How a nanobody's loops meet the head domain of an adhesin-like protein

What does a binder meet on this surface? It meets a helix where leucine, methionine and glycine sit among acidic residues, a strand whose backbone can pair with another chain, and an acidic loop at the chain's end. The target is an auto-transporter adhesin head GIN domain-containing protein from Bacteroidota, and the sequence shown may be one domain of it. The binder is a nanobody, numbered here sequentially along its chain. The structures are modelled, and whether each change helps or hurts binding is a computer's prediction that no experiment has confirmed.

Target sequence: MANVDHPNKQGVFEVVSSFAIKRRGEFYFLGQIKEGKLEVDWYLNITLNSSLALTIKVDTIEDIEITGEKSSYKLIISKEDPEMLDLLLGMSIENEYVDVTINGED
Starting nanobody: QVQLVEYGGGSVQAGGYLRLSCVASGSTRSIAFMGWYRQAPGKERELVASISVLGSTKYADSVKGRFTISRDNAKNTVYLQMNSLKPEDTAVYYCAAKVYSGSRRVYWGQGTQVTVSS

This is the structural model for those sequences.
Amino acid sequence: MANVDHPNKQGVFEVVSSFAIKRRGEFYFLGQIKEGKLEVDWYLNITLNSSLALTIKVDTIEDIEITGEKSSYKLIISKEDPEMLDLLLGMSIENEYVDVTINGED
Amino acid sequence: QVQLVEYGGGSVQAGGYLRLSCVASGSTRSIAFMGWYRQAPGKERELVASISVLGSTKYADSVKGRFTISRDNAKNTVYLQMNSLKPEDTAVYYCAAKVYSGSRRVYWGQGTQVTVSS
């Protein structure tokens, strides 16, 4: 258990690509767990730069199998409102390591 | 915690202008959107304008072309330039900040009165 002064980090996820399906109200992160673990109801910690840090709740995790690949891929799905989907699309999140935390609060 | 303080409200004649500003302080790193809402007596609070941290804007149809929202990210300040004011714009104007950190939270300022006389 992390104490009050420590990050509640549980893992690192590499985001390979990201996209939205606006009609479903969903944002998607395709990638791999690089350290630790990732569970539903935990958070991905997304930074735009050193001064902006947003958290995205993990609502669904799908396993993606690619024929001939040893590594497993995960599709992380987050329910978001339309303006948040537009913001996340504008951030163009790809080829980026993000921290996984149990608590997304600052 | 995020605290919001509005400035710039007041009374003007129809056709006049006002400029509102709102300064955010506290834990501002997770503010994804800032904006202005308004509420006239007996009516529901409605969105007037919002601006994202990336600069994307949205306006209510009733103010489009007359009001302009802008943001100074270095100062955590949002502005609302209100031109061609009409009596129908009379309301309390509230600054809002949408925070995307864990629980999705909206913080509100105390509100500032805008009164537009015929």

How does the starting design hold on? Its CDR1 and CDR2 lean on the target's strand from Ser50 to Ala53 and on the helix around Glu83, Leu87 and Met91. Its CDR3 runs along Thr55 and the end loop, Gly104 to Asp106. This design is the first baseline, and each round changes whichever baseline then stands.

What if R29Q + F33Y + L54P arrive together? In CDR1, Arg29 hydrogen-bonds to the backbone of the target's Ser50, packs on Ser51 and pairs backbone to backbone with Ala53, while Phe33 packs on Glu83 and Leu87. In CDR2, Leu54 packs on Leu87, Gly90 and Met91. The trio ranks far worse, so the baseline stays. The model finds no placement it trusts, leaving no new contacts to read. Proline, smaller than leucine, may fill the nonpolar patch poorly, but the three cannot be separated.

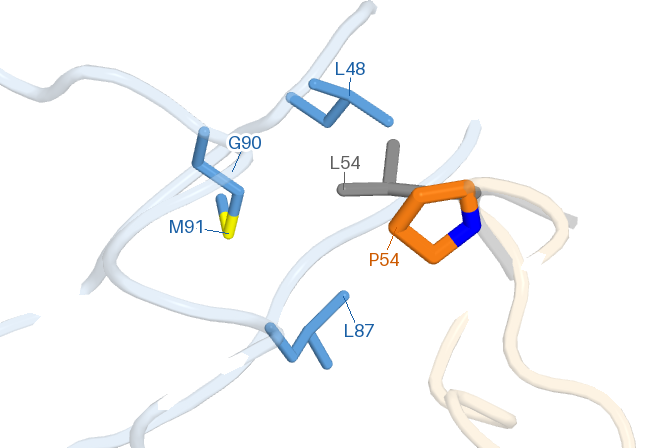
L54P laid onto the earlier design's pose, with the old side chain in gray, the new one in orange and the target's Leu48, Leu87, Gly90 and Met91 in blue. In every panel, a dashed line is a polar contact in that particular model; the text counts only contacts that most of the models share.

Can CDR1 take R29M + S30E? Arg29 is as before, and the side chain of Ser30 hydrogen-bonds to the backbone of the target's Ala53. This pair is predicted to be harmful, and the baseline is kept. The binder sits differently, and neither Met29 nor Glu30 holds a steady contact. Glutamate brings negative charge to a surface already rich in acid, which is one possible reason.

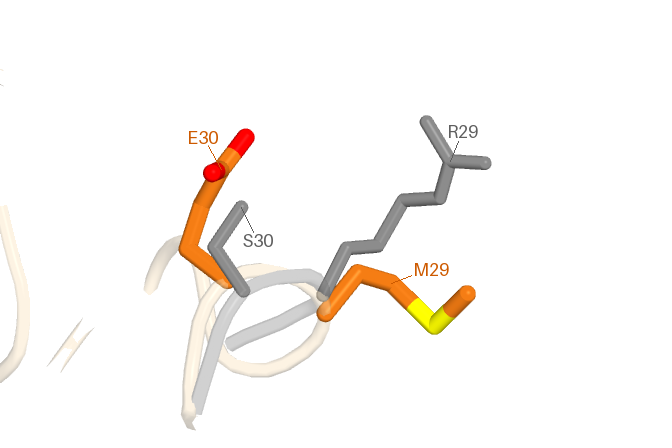
R29M + S30E, with the old binder laid onto the new pose and no target residue close enough to be drawn.

What about R29I + S30G + S101F? The first two residues have the contacts just described, and in CDR3 the side chain of Ser101 hydrogen-bonds to the backbone of the target's Gly104. Predicted binding is improved, and all three mutations enter the baseline. Ile29 packs on Ser51, Leu52 and Ala53 and keeps its backbone pairing with Ala53. Gly30 only grazes the strand, while Phe101 packs on Ala53, Leu54 and Thr55. The added nonpolar surface probably helps, though the credit is shared.

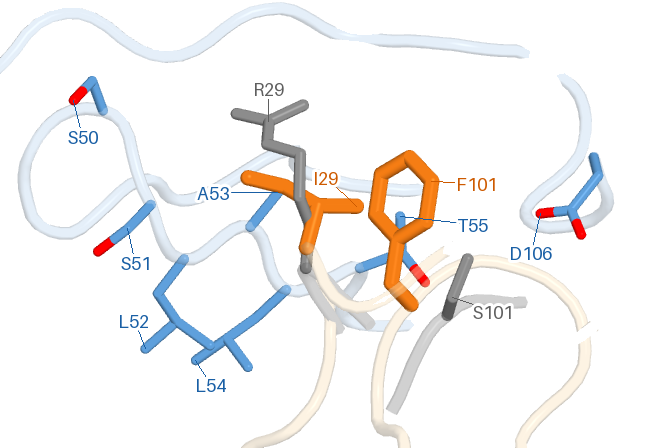
R29I + S101F beside the target's Ser50, Ser51, Leu52, Ala53, Leu54, Thr55 and Asp106.

Would F33E + F101K + R104Y suit the same surface? Phe33 packs on Glu83 and Leu87, Phe101 on the strand, and Arg104 in CDR3 forms a salt bridge with the target's Glu80 and hydrogen-bonds to the backbone of Thr55. The set ranks far worse and is dropped. Again the model gives no reliable pose. Glu33 would bring a negative charge towards the target's Glu83, so repulsion is a plausible part of it.

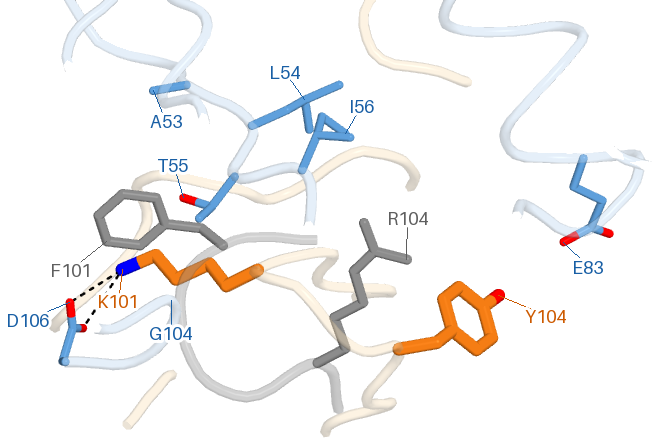
F101K + R104Y near the target's Ala53, Leu54, Thr55, Ile56, Glu83, Gly104 and Asp106.

What do T57P + G102R do? Thr57, in CDR2, has no steady contact. Gly102, in CDR3, uses its backbone to hydrogen-bond to the target's Thr55 and to pair with Gly104. The pair is predicted to be helpful and joins the baseline. Arg102 keeps the Thr55 bond, pairs with Asp106 instead of Gly104, packs on Asp106 and reaches the backbone of Asp5. A long side chain where glycine had none likely adds contact; Pro57 touches nothing, so its share is unknown.

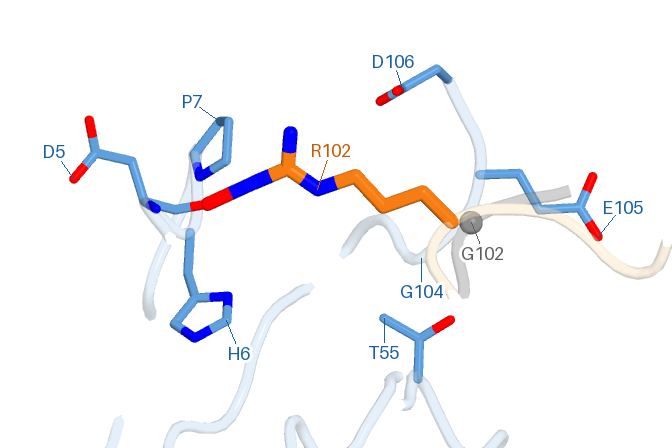
G102R beside the target's Asp5, His6, Pro7, Thr55, Gly104, Glu105 and Asp106.

Can I29K + R104W improve on that? Ile29 packs on Ser51, Leu52 and Ala53, and Arg104 holds Glu80 and the backbone of Thr55. Predicted binding is greatly reduced, and the baseline stands. Lys29 keeps its backbone pairing but now packs only on Ser50. Trp104 packs on Met84 and hydrogen-bonds to Asp81, and the neighbouring Tyr100 loses its pairing with Thr55. Tryptophan has no positive charge to answer Glu80, a likely cost.

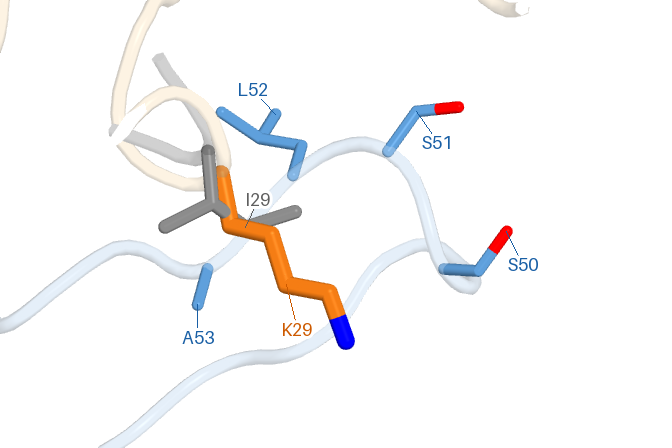
I29K against the target's Ser50, Ser51, Leu52 and Ala53.

And if I29R + S52T + F101S come as a set? Ile29 is packed on the strand, Ser52 in CDR2 merely brushes the target's Leu87, and Phe101 packs on Val4, Ala53, Leu54 and Thr55. The set ranks far worse and goes no further. Arg29 gains a salt bridge with the target's Glu105, and Thr52 brushes Leu87 just as serine did. Ser101 is left packing on Asp106 alone. Small, polar serine probably gives up more nonpolar contact than the new salt bridge repays.

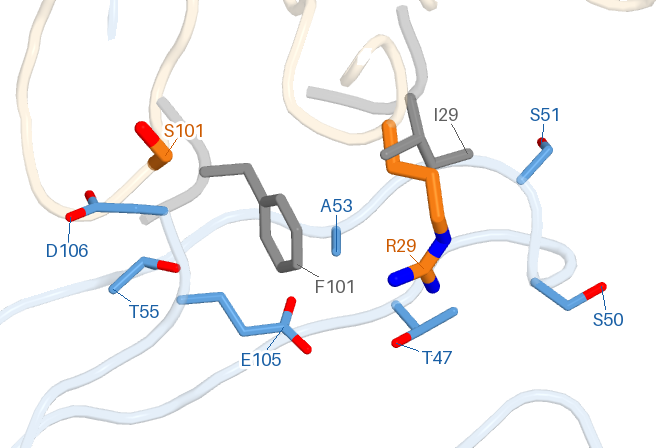
I29R + F101S near the target's Thr47, Ser50, Ser51, Ala53, Thr55, Glu105 and Asp106.

Is a bigger ring or a different positive charge an advantage in L54F + R102K? Leu54 packs on Leu87, Gly90 and Met91; Arg102 contacts Asp5, Thr55 and Asp106. The pair is predicted to be very harmful, and the baseline is unchanged. Yet Phe54 keeps all its contacts and adds Leu48, and Lys102 forms a salt bridge with Asp106 while losing Asp5. These contacts do not explain so large a drop.

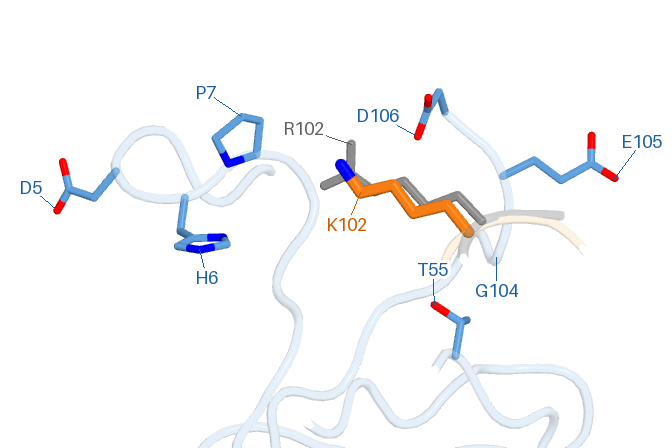
R102K beside the target's Asp5, His6, Pro7, Thr55, Gly104, Glu105 and Asp106.

How does A32T + R102H fare? Ala32, in CDR1, lightly touches Leu52, Leu54 and Leu87, and Arg102 is as before. It ranks far worse, so neither mutation is kept. Thr32 packs on Leu54 and Leu87, and His102 hydrogen-bonds to the target's Asn45 but loses Asp5 and Asp106. Elsewhere, Ile29 loses its pairing with Ala53. The contacts do not show which mutation does the damage.

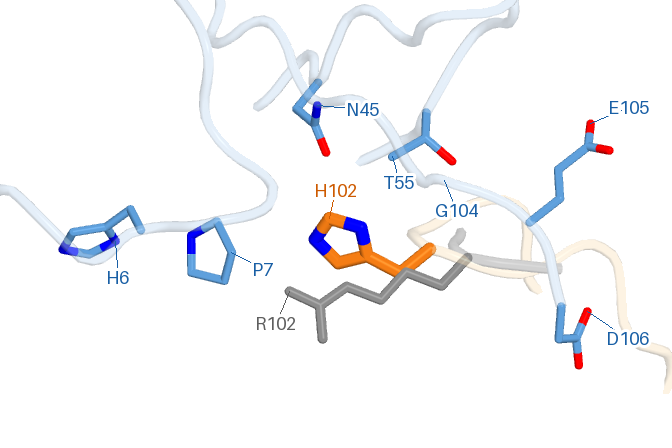
R102H beside the target's His6, Pro7, Asn45, Thr55, Gly104, Glu105 and Asp106.

Does the same histidine behave differently in V99K + R102H? Val99, in CDR3, has no steady contact, and Arg102 is unchanged from the last question. Here predicted binding is improved, and both mutations enter the baseline. His102 hydrogen-bonds to and packs on both Asn45 and Asp106, and its backbone still holds Thr55 and Asp106. Lys99 touches nothing steadily. Histidine's polar ring plausibly suits this polar, acidic corner, but its value seems to depend on what accompanies it.

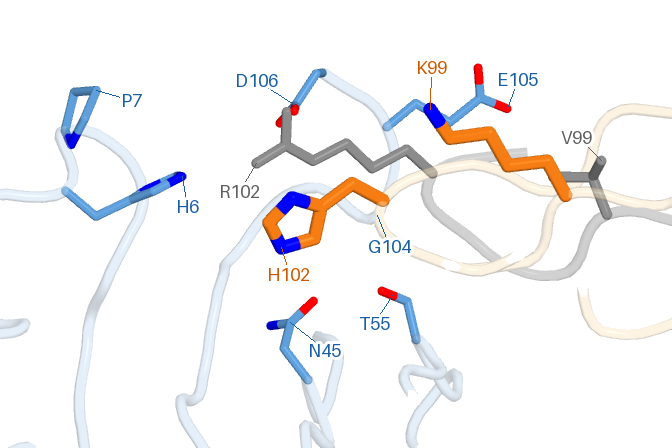
V99K + R102H near the target's His6, Pro7, Asn45, Thr55, Gly104, Glu105 and Asp106.

Must residue 101 be aromatic, or will F101I + S103G do? Phe101 now packs on Asn45, Ala53 and Leu54, while Ser103 in CDR3 pairs through its backbone with the target's Gly104. The pair ranks far worse and is left out. Gly103 keeps the pairing, but Ile101 only skims Ala53 and Thr55, and His102 lets go of Asn45. Isoleucine is smaller than phenylalanine and has no ring, which may be why it covers less.

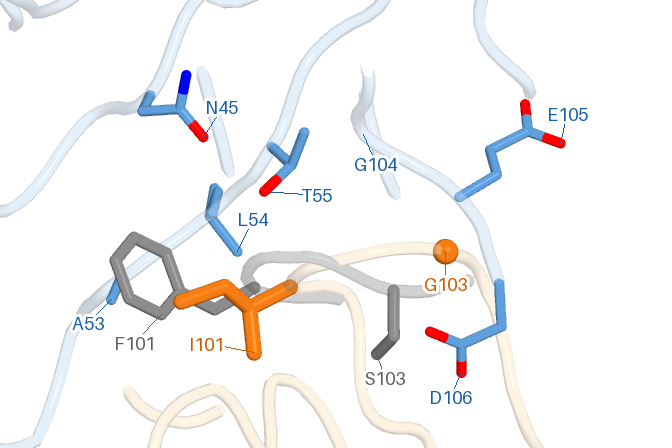
F101I + S103G beside the target's Asn45, Ala53, Leu54, Thr55, Gly104, Glu105 and Asp106.

What if polarity returns with G30S + F101T? Gly30 hardly meets Ala53, and Phe101 packs as before. Predicted binding falls far, and the baseline holds. Ser30 does hydrogen-bond to the backbone of Ala53, and Thr101 to that of Glu105, but the binder shifts and His102 loses its hydrogen bond to Asn45. Threonine's small, polar side chain likely cannot replace the ring's nonpolar packing.

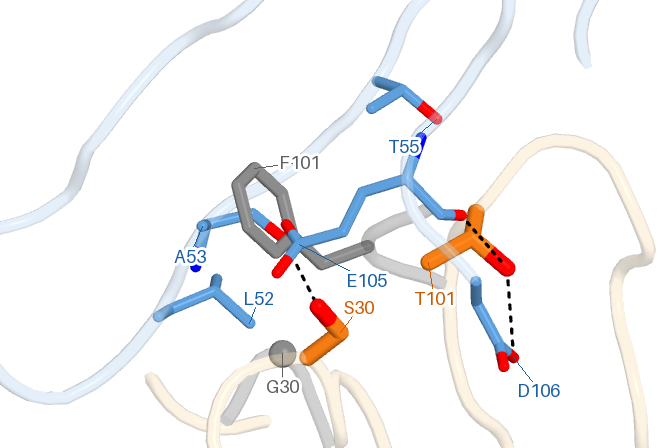
G30S + F101T, with the old binder laid onto the new pose, near the target's Leu52, Ala53, Thr55, Glu105 and Asp106.

Could F101S + H102R trade packing for hydrogen bonds? Phe101 covers Asn45, Ala53 and Leu54; His102 holds Asn45, Thr55 and Asp106. The exchange is predicted to be very harmful and is not adopted. Ser101 turns to Asp106, and Arg102 packs on Tyr43 and Asp106 and reaches the backbone of Asn103. The binder shifts, and Leu54 loses Leu52. The new polar contacts probably do not repay the lost nonpolar ones.

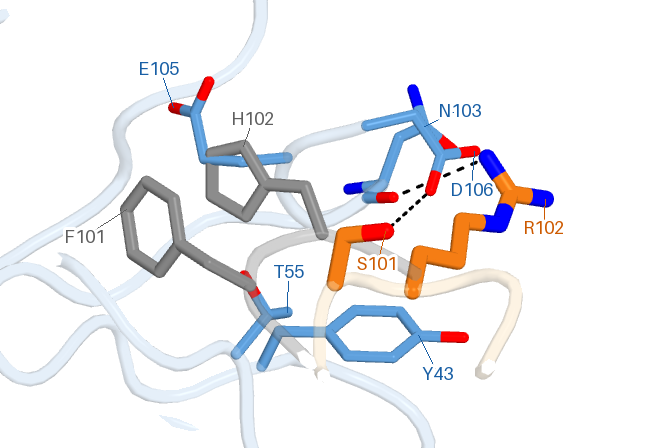
F101S + H102R, with the old binder laid onto the new pose, near the target's Tyr43, Thr55, Asn103, Glu105 and Asp106.

What becomes of the charges in L54I + K98I + R105Q? Leu54 packs on Leu52, Leu87, Gly90 and Met91, while two CDR3 residues, Lys98 and Arg105, form salt bridges with the target's Glu83 and Glu105. The trio ranks far worse, and the baseline remains. Ile54 keeps only Leu87 and Gly90, Ile98 just brushes Glu83, and Gln105 touches nothing steadily. Losing two positive charges opposite acids is a likely cost.

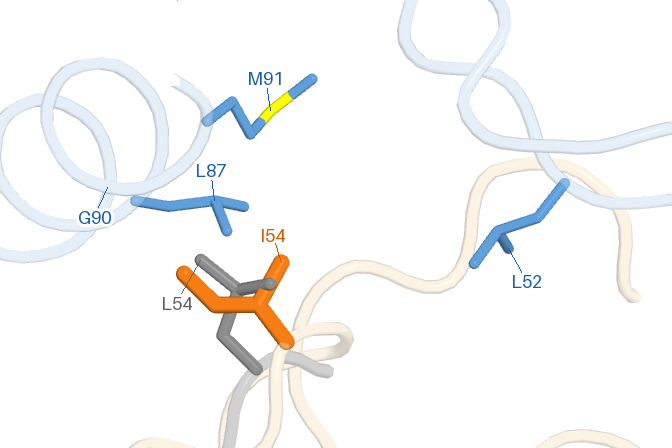
L54I against the target's Leu52, Leu87, Gly90 and Met91.

Does F101I + S103Q + R104N find another way to sit? Phe101 packs on the strand, Ser103 pairs with Gly104, and Arg104 forms its salt bridge with Glu80. Predicted binding is greatly reduced, and nothing is carried forward. The binder shifts; Ile101 packs on Glu105, Gln103 has no steady contact, and Asn104 hydrogen-bonds to Asp81. Neutral asparagine cannot restore the salt bridge, which may contribute.

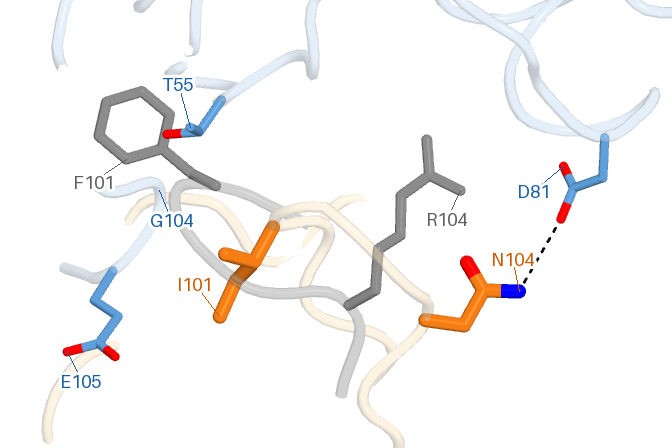
F101I + R104N, with the old binder laid onto the new pose, near the target's Thr55, Asp81, Gly104 and Glu105.

Can a hydroxyl simply move, as in F33Y + Y100F? Phe33 packs on Glu83, Met84 and Leu87; Tyr100, in CDR3, packs on Met84 and pairs by backbone with Thr55. The swap ranks far worse, so the baseline stays. Tyr33 hydrogen-bonds to the backbone of Glu83 but loses Met84 and Leu87. Phe100 packs on Leu54 and Met84 without the Thr55 pairing. Tyrosine's added polarity may suit the nonpolar side of the helix less well.

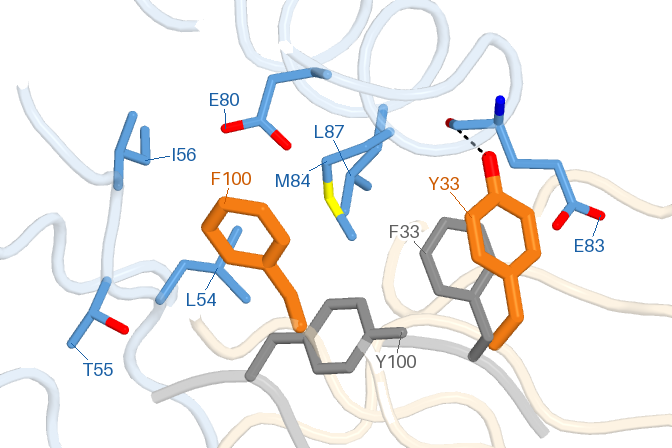
F33Y + Y100F near the target's Leu54, Thr55, Ile56, Glu80, Glu83, Met84 and Leu87.

What does F101T + H102P leave in place? Phe101 and His102 have the contacts already described. The pair is predicted to be very harmful and is set aside. Thr101 only grazes the end loop and Thr55, and Pro102 packs on Tyr43, Thr55 and Gly104 with none of histidine's hydrogen bonds. The binder shifts, and Arg105 loses its salt bridge. Proline's nonpolar ring is a poor stand-in for histidine's polar one, which probably matters.

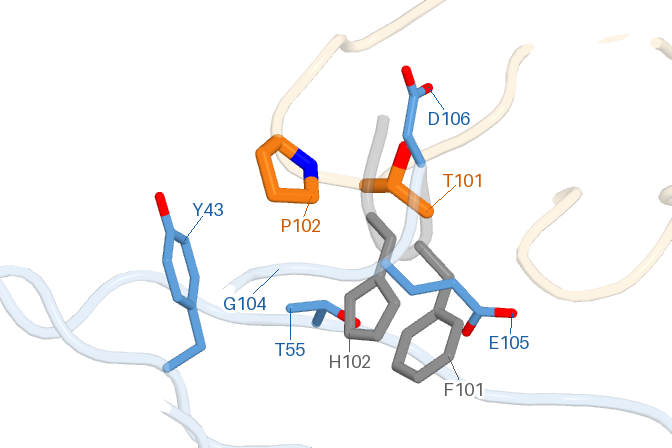
F101T + H102P, with the old binder laid onto the new pose, near the target's Tyr43, Thr55, Gly104, Glu105 and Asp106.

Would asparagine serve twice, in I29N + Y100N? Ile29 packs on Ala53, and Tyr100 on Met84 while pairing with Thr55. The double mutation ranks far worse and is not kept. Asn29 barely meets the strand. Asn100 hydrogen-bonds to the backbones of Thr55 and Glu105 but gives up Met84, and the binder shifts. Asparagine is polar and has no aromatic ring, so lost packing is a reasonable suspect.

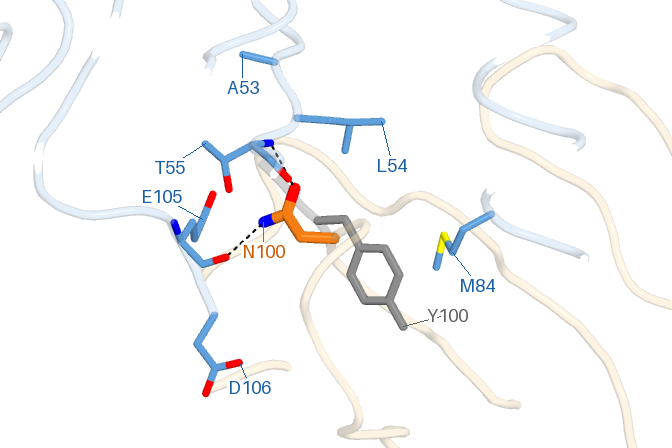
Y100N beside the target's Ala53, Leu54, Thr55, Met84, Glu105 and Asp106.

And L54S + S103L? Leu54 covers Leu52, Leu87, Gly90 and Met91, and Ser103 pairs with Gly104. Predicted binding drops far, leaving the baseline as it was. No dependable pose emerges, so no contacts can be compared. Small, polar serine is probably a poor match for the nonpolar patch, though Leu103 may share the blame.

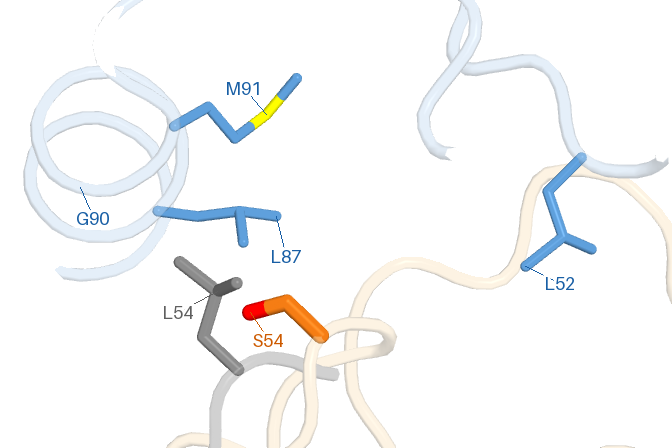
L54S against the target's Leu52, Leu87, Gly90 and Met91.

So which design stands at the end? It is the baseline set by V99K + R102H, which differs from the start by R29I + S30G + T57P + V99K + S101F + G102H. It ranks far better than the starting design, and its modelled interface is confident.

Final nanobody: QVQLVEYGGGSVQAGGYLRLSCVASGSTIGIAFMGWYRQAPGKERELVASISVLGSPKYADSVKGRFTISRDNAKNTVYLQMNSLKPEDTAVYYCAAKKYFHSRRVYWGQGTQVTVSS

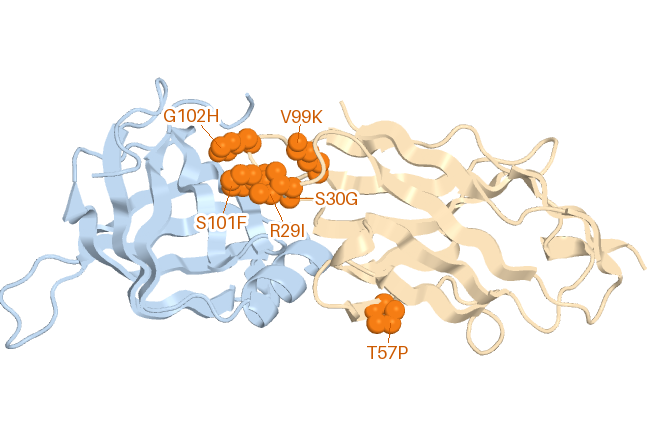
The whole final complex, with the target in pale blue, the binder in pale orange and the side chains that differ from the start as orange spheres.

What, then, does this target want from a binder? The predictions favor nonpolar side chains against the strand and helix: Leu54 over Leu52, Leu87 and Met91, Phe33 over Met84 and Leu87, and Phe101 over Ala53 and Leu54. Every replacement tried at these three positions ranks far worse, isoleucine at 54 and 101 included, but always alongside other mutations. Ile29 does better than arginine as part of a set, whereas Met29, paired with Glu30, does not. Tyr100 is best left alone.

The acids ask for positive charge: Lys98 for Glu83, Arg104 for Glu80, Arg105 for Glu105. Position 102 favors a side chain that can hydrogen-bond near Asn45 and Asp106, with histidine preferred in the right company. Pro57 and Lys99 arrive with favorable partners but touch nothing steadily, so their worth stays open. What to avoid? Small or polar residues in place of Phe101 or Leu54, negative charge at 30 or 33, and the loss of CDR3's positive charges. Since no mutation is tested alone, these are leanings, not rules.